Engineer: The target is a thioesterase from Geodermatophilaceae, possibly just one domain of it: MPRYRMPVTHRPNRDGSAVTSRHVPYYLALEVASDAWARLLDELGDGLLSTADVAVVHTEFDFRRELFTGELDVDVEVTRVGRSSVAFAVALYQRDLLAGTGETVVAQTDEARLVSVPLSPVQRAMLESLVAA

The starting nanobody, numbered sequentially along the chain: QVQLVESGGGLVQPGGSLRLSCAASGFTLDDYTLYWVRQAPGKGPEWLSHMKPGGGSVKYTDSVKGRFTISRDNAKNTLYLQMNSLKPDDTAVYYCVAGERRGRFREYWGQGTQVTVSS

A model of the two together, with the target as the first chain:
Amino acid sequence: MPRYRMPVTHRPNRDGSAVTSRHVPYYLALEVASDAWARLLDELGDGLLSTADVAVVHTEFDFRRELFTGELDVDVEVTRVGRSSVAFAVALYQRDLLAGTGETVVAQTDEARLVSVPLSPVQRAMLESLVAA
Amino acid sequence: QVQLVESGGGLVQPGGSLRLSCAASGFTLDDYTLYWVRQAPGKGPEWLSHMKPGGGSVKYTDSVKGRFTISRDNAKNTLYLQMNSLKPDDTAVYYCVAGERRGRFREYWGQGTQVTVSS
Repeated sequence: MPRYRMPVTHRPNRDGSAVTSRHVPYYLALEVASDAWARLLDELGDGLLSTADVAVVHTEFDFRRELFTGELDVDVEVTRVGRSSVAFAVALYQRDLLAGTGETVVAQTDEARLVSVPLSPVQRAMLESLVAA
Repeated sequence: QVQLVESGGGLVQPGGSLRLSCAASGFTLDDYTLYWVRQAPGKGPEWLSHMKPGGGSVKYTDSVKGRFTISRDNAKNTLYLQMNSLKPDDTAVYYCVAGERRGRFREYWGQGTQVTVSS
């Protein structure tokens, strides 16, 4: 199960000034979680399955602790491989404390992004190799 | 026209060794991600190993790590799988696959070679 060290920082206020709060709103945490499973897909190899090939069809997340700007440690695991879909479990840690857990399911789409497309035999075999026994 | 032909399969005793070959024509192996995949009776395809273009990075599934070695000979345009310490559970049809990204991921498969590990 890969673990990624991911930065999290605020965007500037509308007037260009820096946000001074150390609190990380939930949508930045979800962005980090999404970047983590996207990175896992990219690491499968050489365009085997890209974020451009998939659509999110389900996501859920539980927040347990307030998050702060700085760095997050993110565990990502493939939990299931469906006919056209892949499920990821994500856990966010900060300073070794569990801050949140989530699941995201993505489905492979056609080029028009209108219908789901079955995973190819190589795509399936590679993704299944990552599922914990 | 892209073509892959596997050879080198056969019957072998447990603990034995085989080297599979995959001859490519119609393309240069060095430009593709190259895979070994097997399919045992009644099971889905199992990824065993792959090698990125240029040969710089190789990976193995845990069940074959340390026993199987992927390699290639660019002069012969041929991919190899050296299989040592074979077990009955390694019995399967073995395929080589070349993959590339052209808009989408595309796969070119050989016809496979049978490996049977039995007393």

Analyst: Every structure and outcome here is computed, and none is measured.

Engineer: What does V58->T in the binder's CDR2 do?

Analyst: The calculation sees essentially no change, so the starting design remains the parent. Neither valine nor the more polar threonine keeps steady contact with the target.

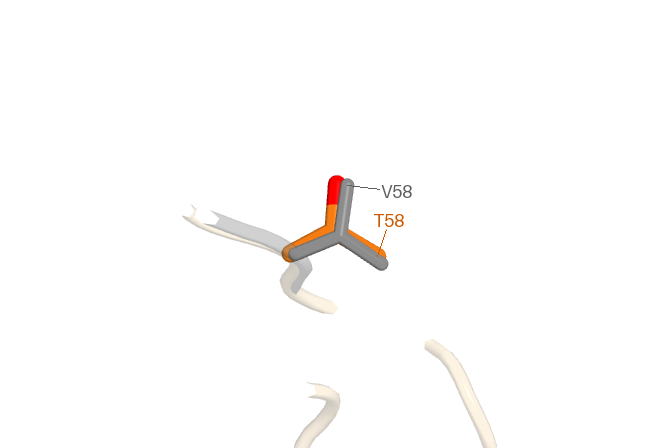
V58->T, with no target residue near enough to draw; close-ups show the old side chain gray, the new orange and target residues blue. These views use one predicted model apiece and draw its polar contacts as dashes; only those that persist from model to model count as bonds in the text.

Engineer: And T33->Y in CDR1?

Analyst: That is disfavored by the calculation. Threonine hydrogen-bonds to the target's loop residue D46, whereas the variant has no reliably predicted placement. Tyrosine may be too bulky here.

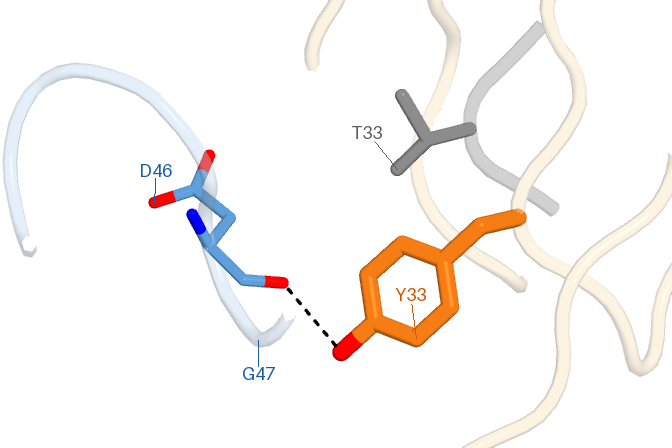
T33->Y beside target D46 and G47.

Engineer: What about H50->F in CDR2?

Analyst: It is level with the parent by the score. Histidine only grazes target L44 and M126. Phenylalanine rests against G45 and M126, but that closer contact brings no evident benefit.

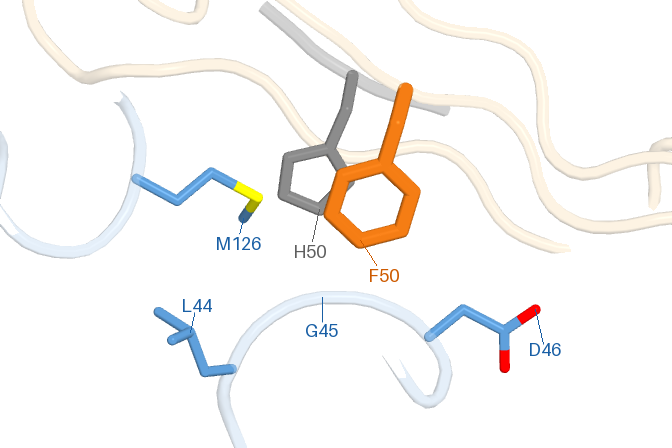
H50->F with target L44, G45, D46 and M126.

Engineer: How does V97->P fare, at the base of CDR3?

Analyst: It is a predicted gain and becomes the parent. Both residues lie against V122 on a target helix, so the contacts don't explain it. Proline restricts the backbone and may help set the loop's shape.

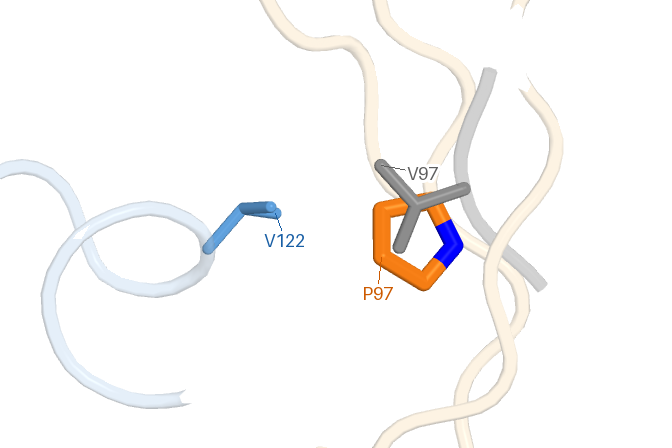
V97->P next to target V122.

Engineer: Further along CDR3, F105->W?

Analyst: The calculation favors it, and it joins proline in the parent. Phenylalanine touches target G47, L48 and V122; tryptophan keeps G47 and L48 and meets Q123 instead. Its broader ring plausibly spans loop and helix better, although binder R104 stops packing against target D53.

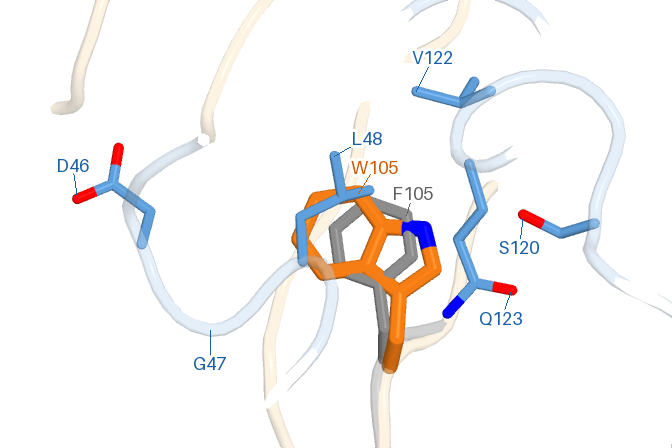
F105->W amid target G47, L48, V122 and Q123.

Engineer: What happens with E107->F, also in CDR3?

Analyst: A large predicted loss. Glutamate hydrogen-bonds to target S120 and the backbone of V122. Phenylalanine lies against L48, S120 and V122 but cannot form those bonds. Binder T33 also loses its bond to target D46, and new polar contacts from CDR2 apparently don't compensate.

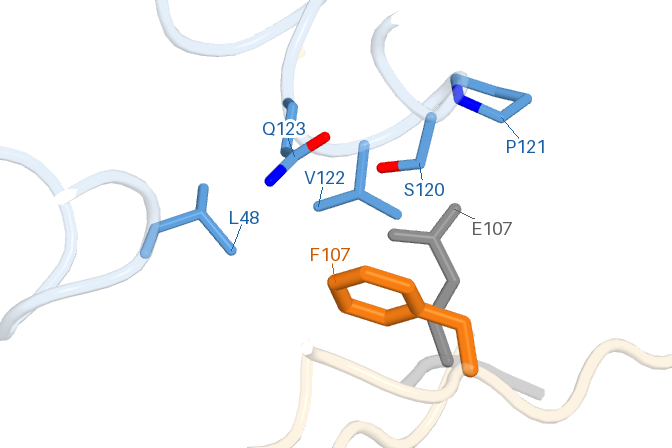
E107->F near target L48, S120 and V122.

Engineer: And K52->Y in CDR2 together with E107->L?

Analyst: This variant is expected to be a much weaker binder, and its position on the target is uncertain. Lysine only brushed target D46, while leucine cannot make glutamate's hydrogen bonds. I suspect the latter matters more, but neither substitution is isolated.

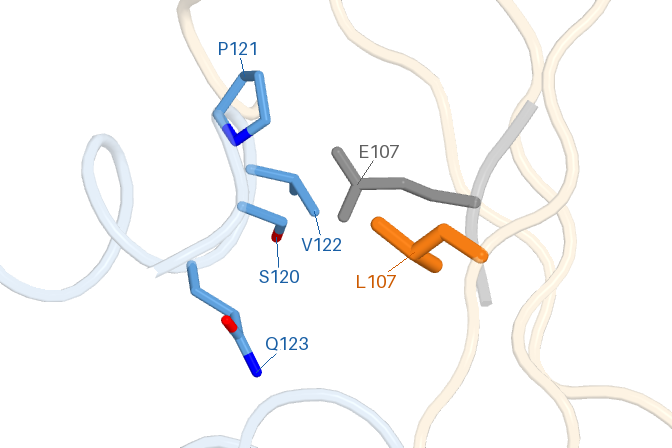
E107->L with target S120, P121, V122 and Q123.

Engineer: What does E107->G give?

Analyst: It is far inferior by the score. Glycine has no lasting target contact, and binder Y35, W47 and W105 each give up some packing. Since removing the side chain also hurts, missing hydrogen bonds seem a likelier common cause than crowding.

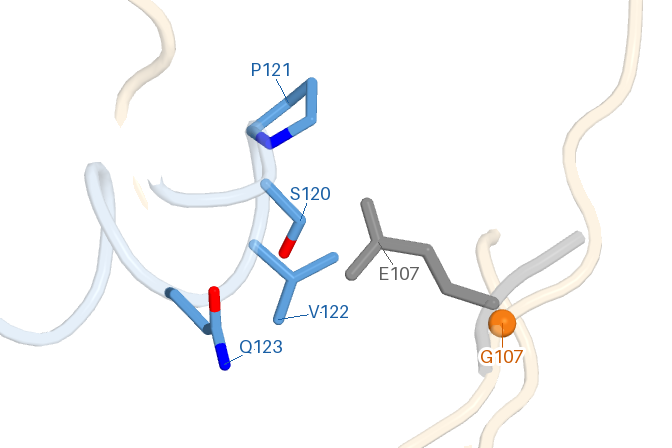
E107->G opposite target S120, P121, V122 and Q123.

Engineer: How about P97->T with R104->N, both in CDR3?

Analyst: The pair is a predicted loss. Arginine forms a salt bridge with target D53 and hydrogen-bonds to T109's backbone; shorter, neutral asparagine bonds to E111's backbone instead. Threonine still touches target V122, but binder P45 leaves P121 and A125. Either substitution could be responsible.

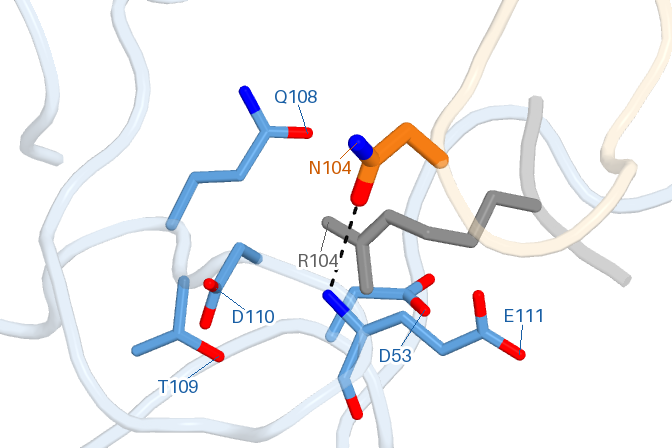
R104->N with target D53, T109, D110 and E111.

Engineer: And R101->N in the same loop?

Analyst: The calculation has no real preference, so arginine stays. Asparagine preserves the packing and backbone hydrogen bond at target G47 while dropping the salt bridge to D53. That bridge looks dispensable, perhaps because binder R104 also pairs with D53.

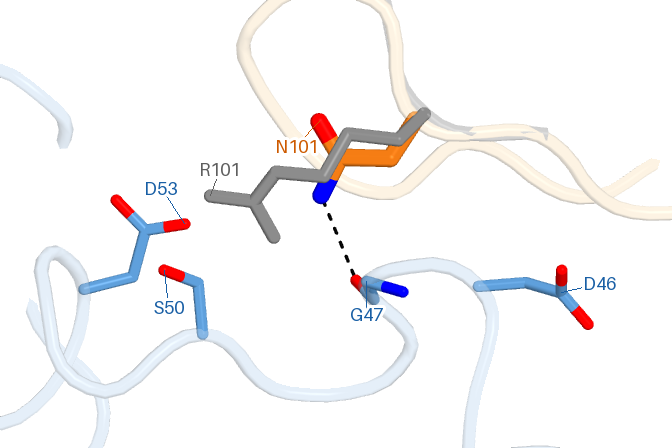
R101->N near target G47 and D53.

Engineer: What of T33->N combined with W105->L?

Analyst: They are strongly disfavored by the calculation, which finds no dependable arrangement for the complex. Threonine's bond to target D46 and tryptophan's coverage of G47, L48 and Q123 are both at stake, and the blame can't be divided.

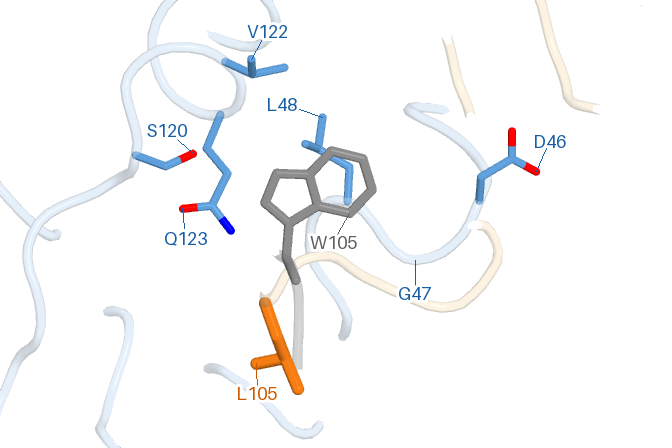
W105->L, with the variant laid onto the parent's pose, near target G47, L48 and Q123.

Engineer: How does E107->Y come out?

Analyst: It is expected to bind far more weakly, and no trustworthy binding geometry emerges. Tyrosine's hydroxyl can hydrogen-bond, but on a long, rigid ring it probably cannot replace the carboxylate at target S120 and V122.

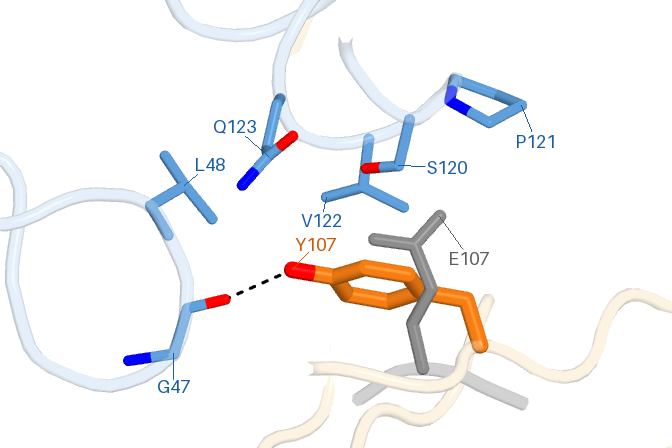
E107->Y beside target L48, S120 and V122.

Engineer: Back in CDR2, K59->R?

Analyst: Neither a predicted gain nor a loss, and it isn't kept. Lysine is only marginally in reach of target E43, and arginine, with the same charge, finds no steady partner.

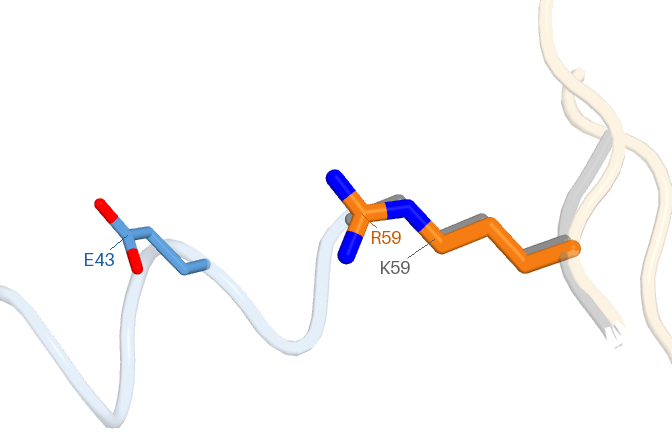
K59->R and target E43.

Engineer: And P53->Y, also in the binder's CDR2?

Analyst: It ties with the parent by the score. Proline leans on target D46, whereas the tyrosine residue hydrogen-bonds to it through its own backbone, and binder T33 gains packing there. The exchange seems about even, and proline stays.

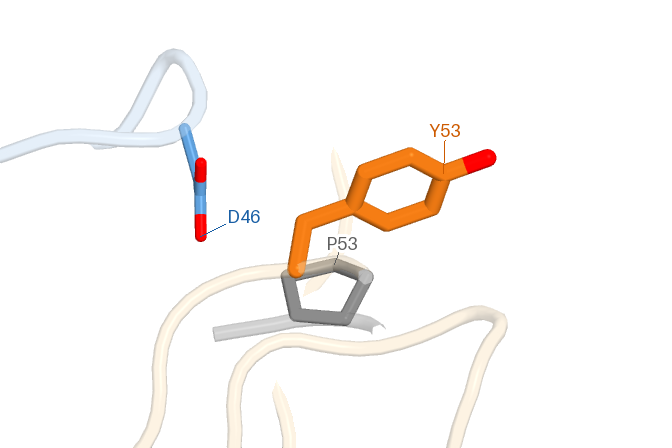
P53->Y next to target D46.

Engineer: What about P97->V together with R101->N?

Analyst: That variant is inferior by the score. Asparagine again holds target G47 without the D53 bridge, and it was neutral alone, which points to the return to valine. Valine still meets target V122, but binder P45 loses P121 and A125, as in the variant with T97. Proline may help seat the framework against that helix.

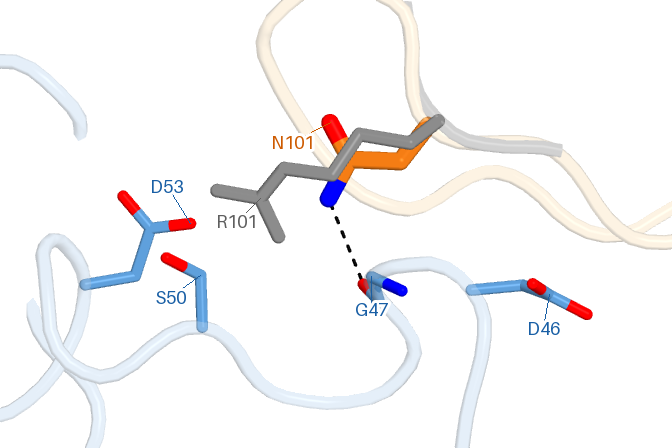
R101->N with target G47 and D53.

Engineer: And S57->D in CDR2 with R101->N?

Analyst: Predicted binding is about unchanged, so the parent stands. Neither serine nor aspartate engages the target, and asparagine behaves as before. Binder W105 trades target G47 for V122 without apparent cost.

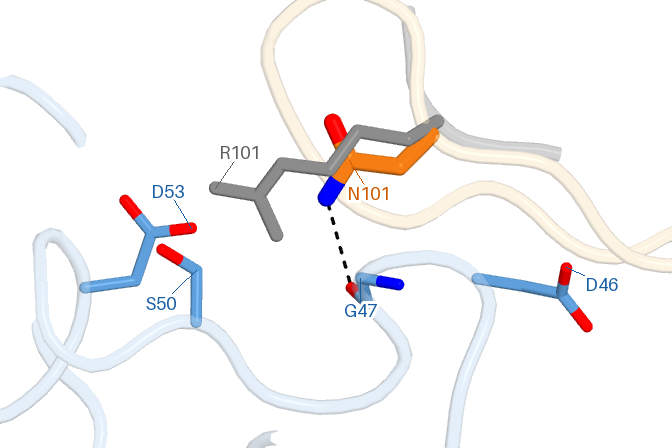
R101->N alongside target D46, G47 and D53.

Engineer: What does Y35->G in CDR1 do?

Analyst: The calculation heavily disfavors it. Tyrosine covers V122 and M126, nonpolar neighbors on one face of the target helix. Glycine reaches neither, likely leaving a gap, and binder W47 loses touch with target S129.

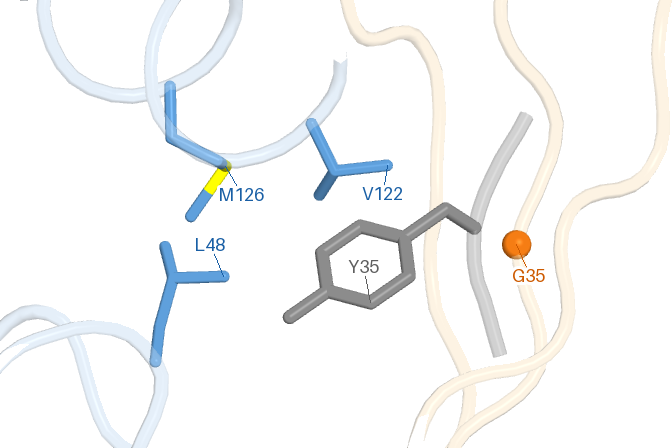
Y35->G facing target L48, V122 and M126.

Engineer: And D30->R in CDR1 with K52->A in CDR2?

Analyst: This variant is expected to be a stronger binder and becomes the parent. Position 30 has no steady target contact either way, and alanine, like lysine, only skims target D46. Binder T33, H50 and R104 gain packing on target D46, M126 and D53 respectively, while R104 loses its packing on D110. The interface may settle better, but neither substitution can be credited alone.

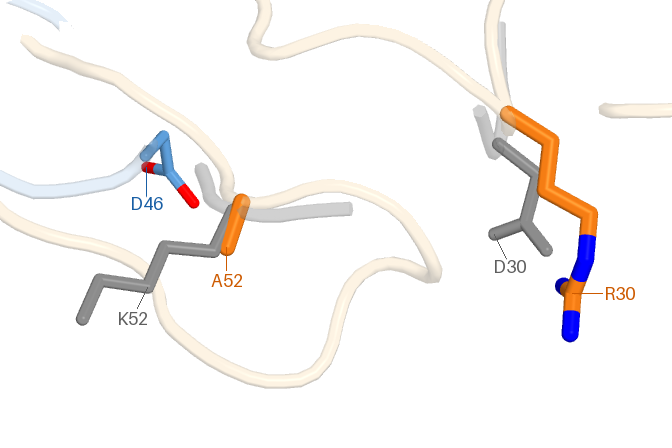
K52->A and D30->R with target D46.

Engineer: Which design is best overall?

Analyst: That one, carrying V97->P, F105->W, D30->R and K52->A. It is far superior to the start by the score, and its interface is confidently predicted.

Its sequence is: QVQLVESGGGLVQPGGSLRLSCAASGFTLRDYTLYWVRQAPGKGPEWLSHMAPGGGSVKYTDSVKGRFTISRDNAKNTLYLQMNSLKPDDTAVYYCPAGERRGRWREYWGQGTQVTVSS

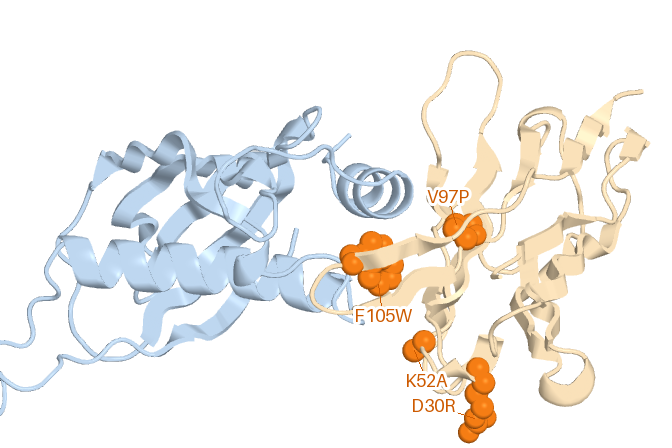
The final complex, with the target pale blue, the binder pale orange and side chains differing from the start as orange spheres.

Engineer: So what does this target want from a binder?

Analyst: The predictions favor nonpolar and aromatic cover over the target helix bearing P121, V122, A125 and M126. Binder Y35 and P97 supply it, alongside framework P45, W47 and W109, though the framework positions are never varied here. At the helix's start, the calculation prefers glutamate at binder 107, hydrogen-bonding to target S120 and the V122 backbone.

Along the neighboring target loop, the predictions favor tryptophan at binder 105 over G47 and L48, and small, polar T33 at D46. Binder R104 pairs with target D53 and T109, although its contribution is never isolated. Arginine or asparagine at 101 serves to hold target G47. R30 and A52 are favored as a pair, while the substitutions at binder 50, 53, 57, 58 and 59 make little difference.

The predictions argue against replacing E107 with a ring or glycine, stripping away Y35's side chain, putting tyrosine at 33, or giving up proline at 97.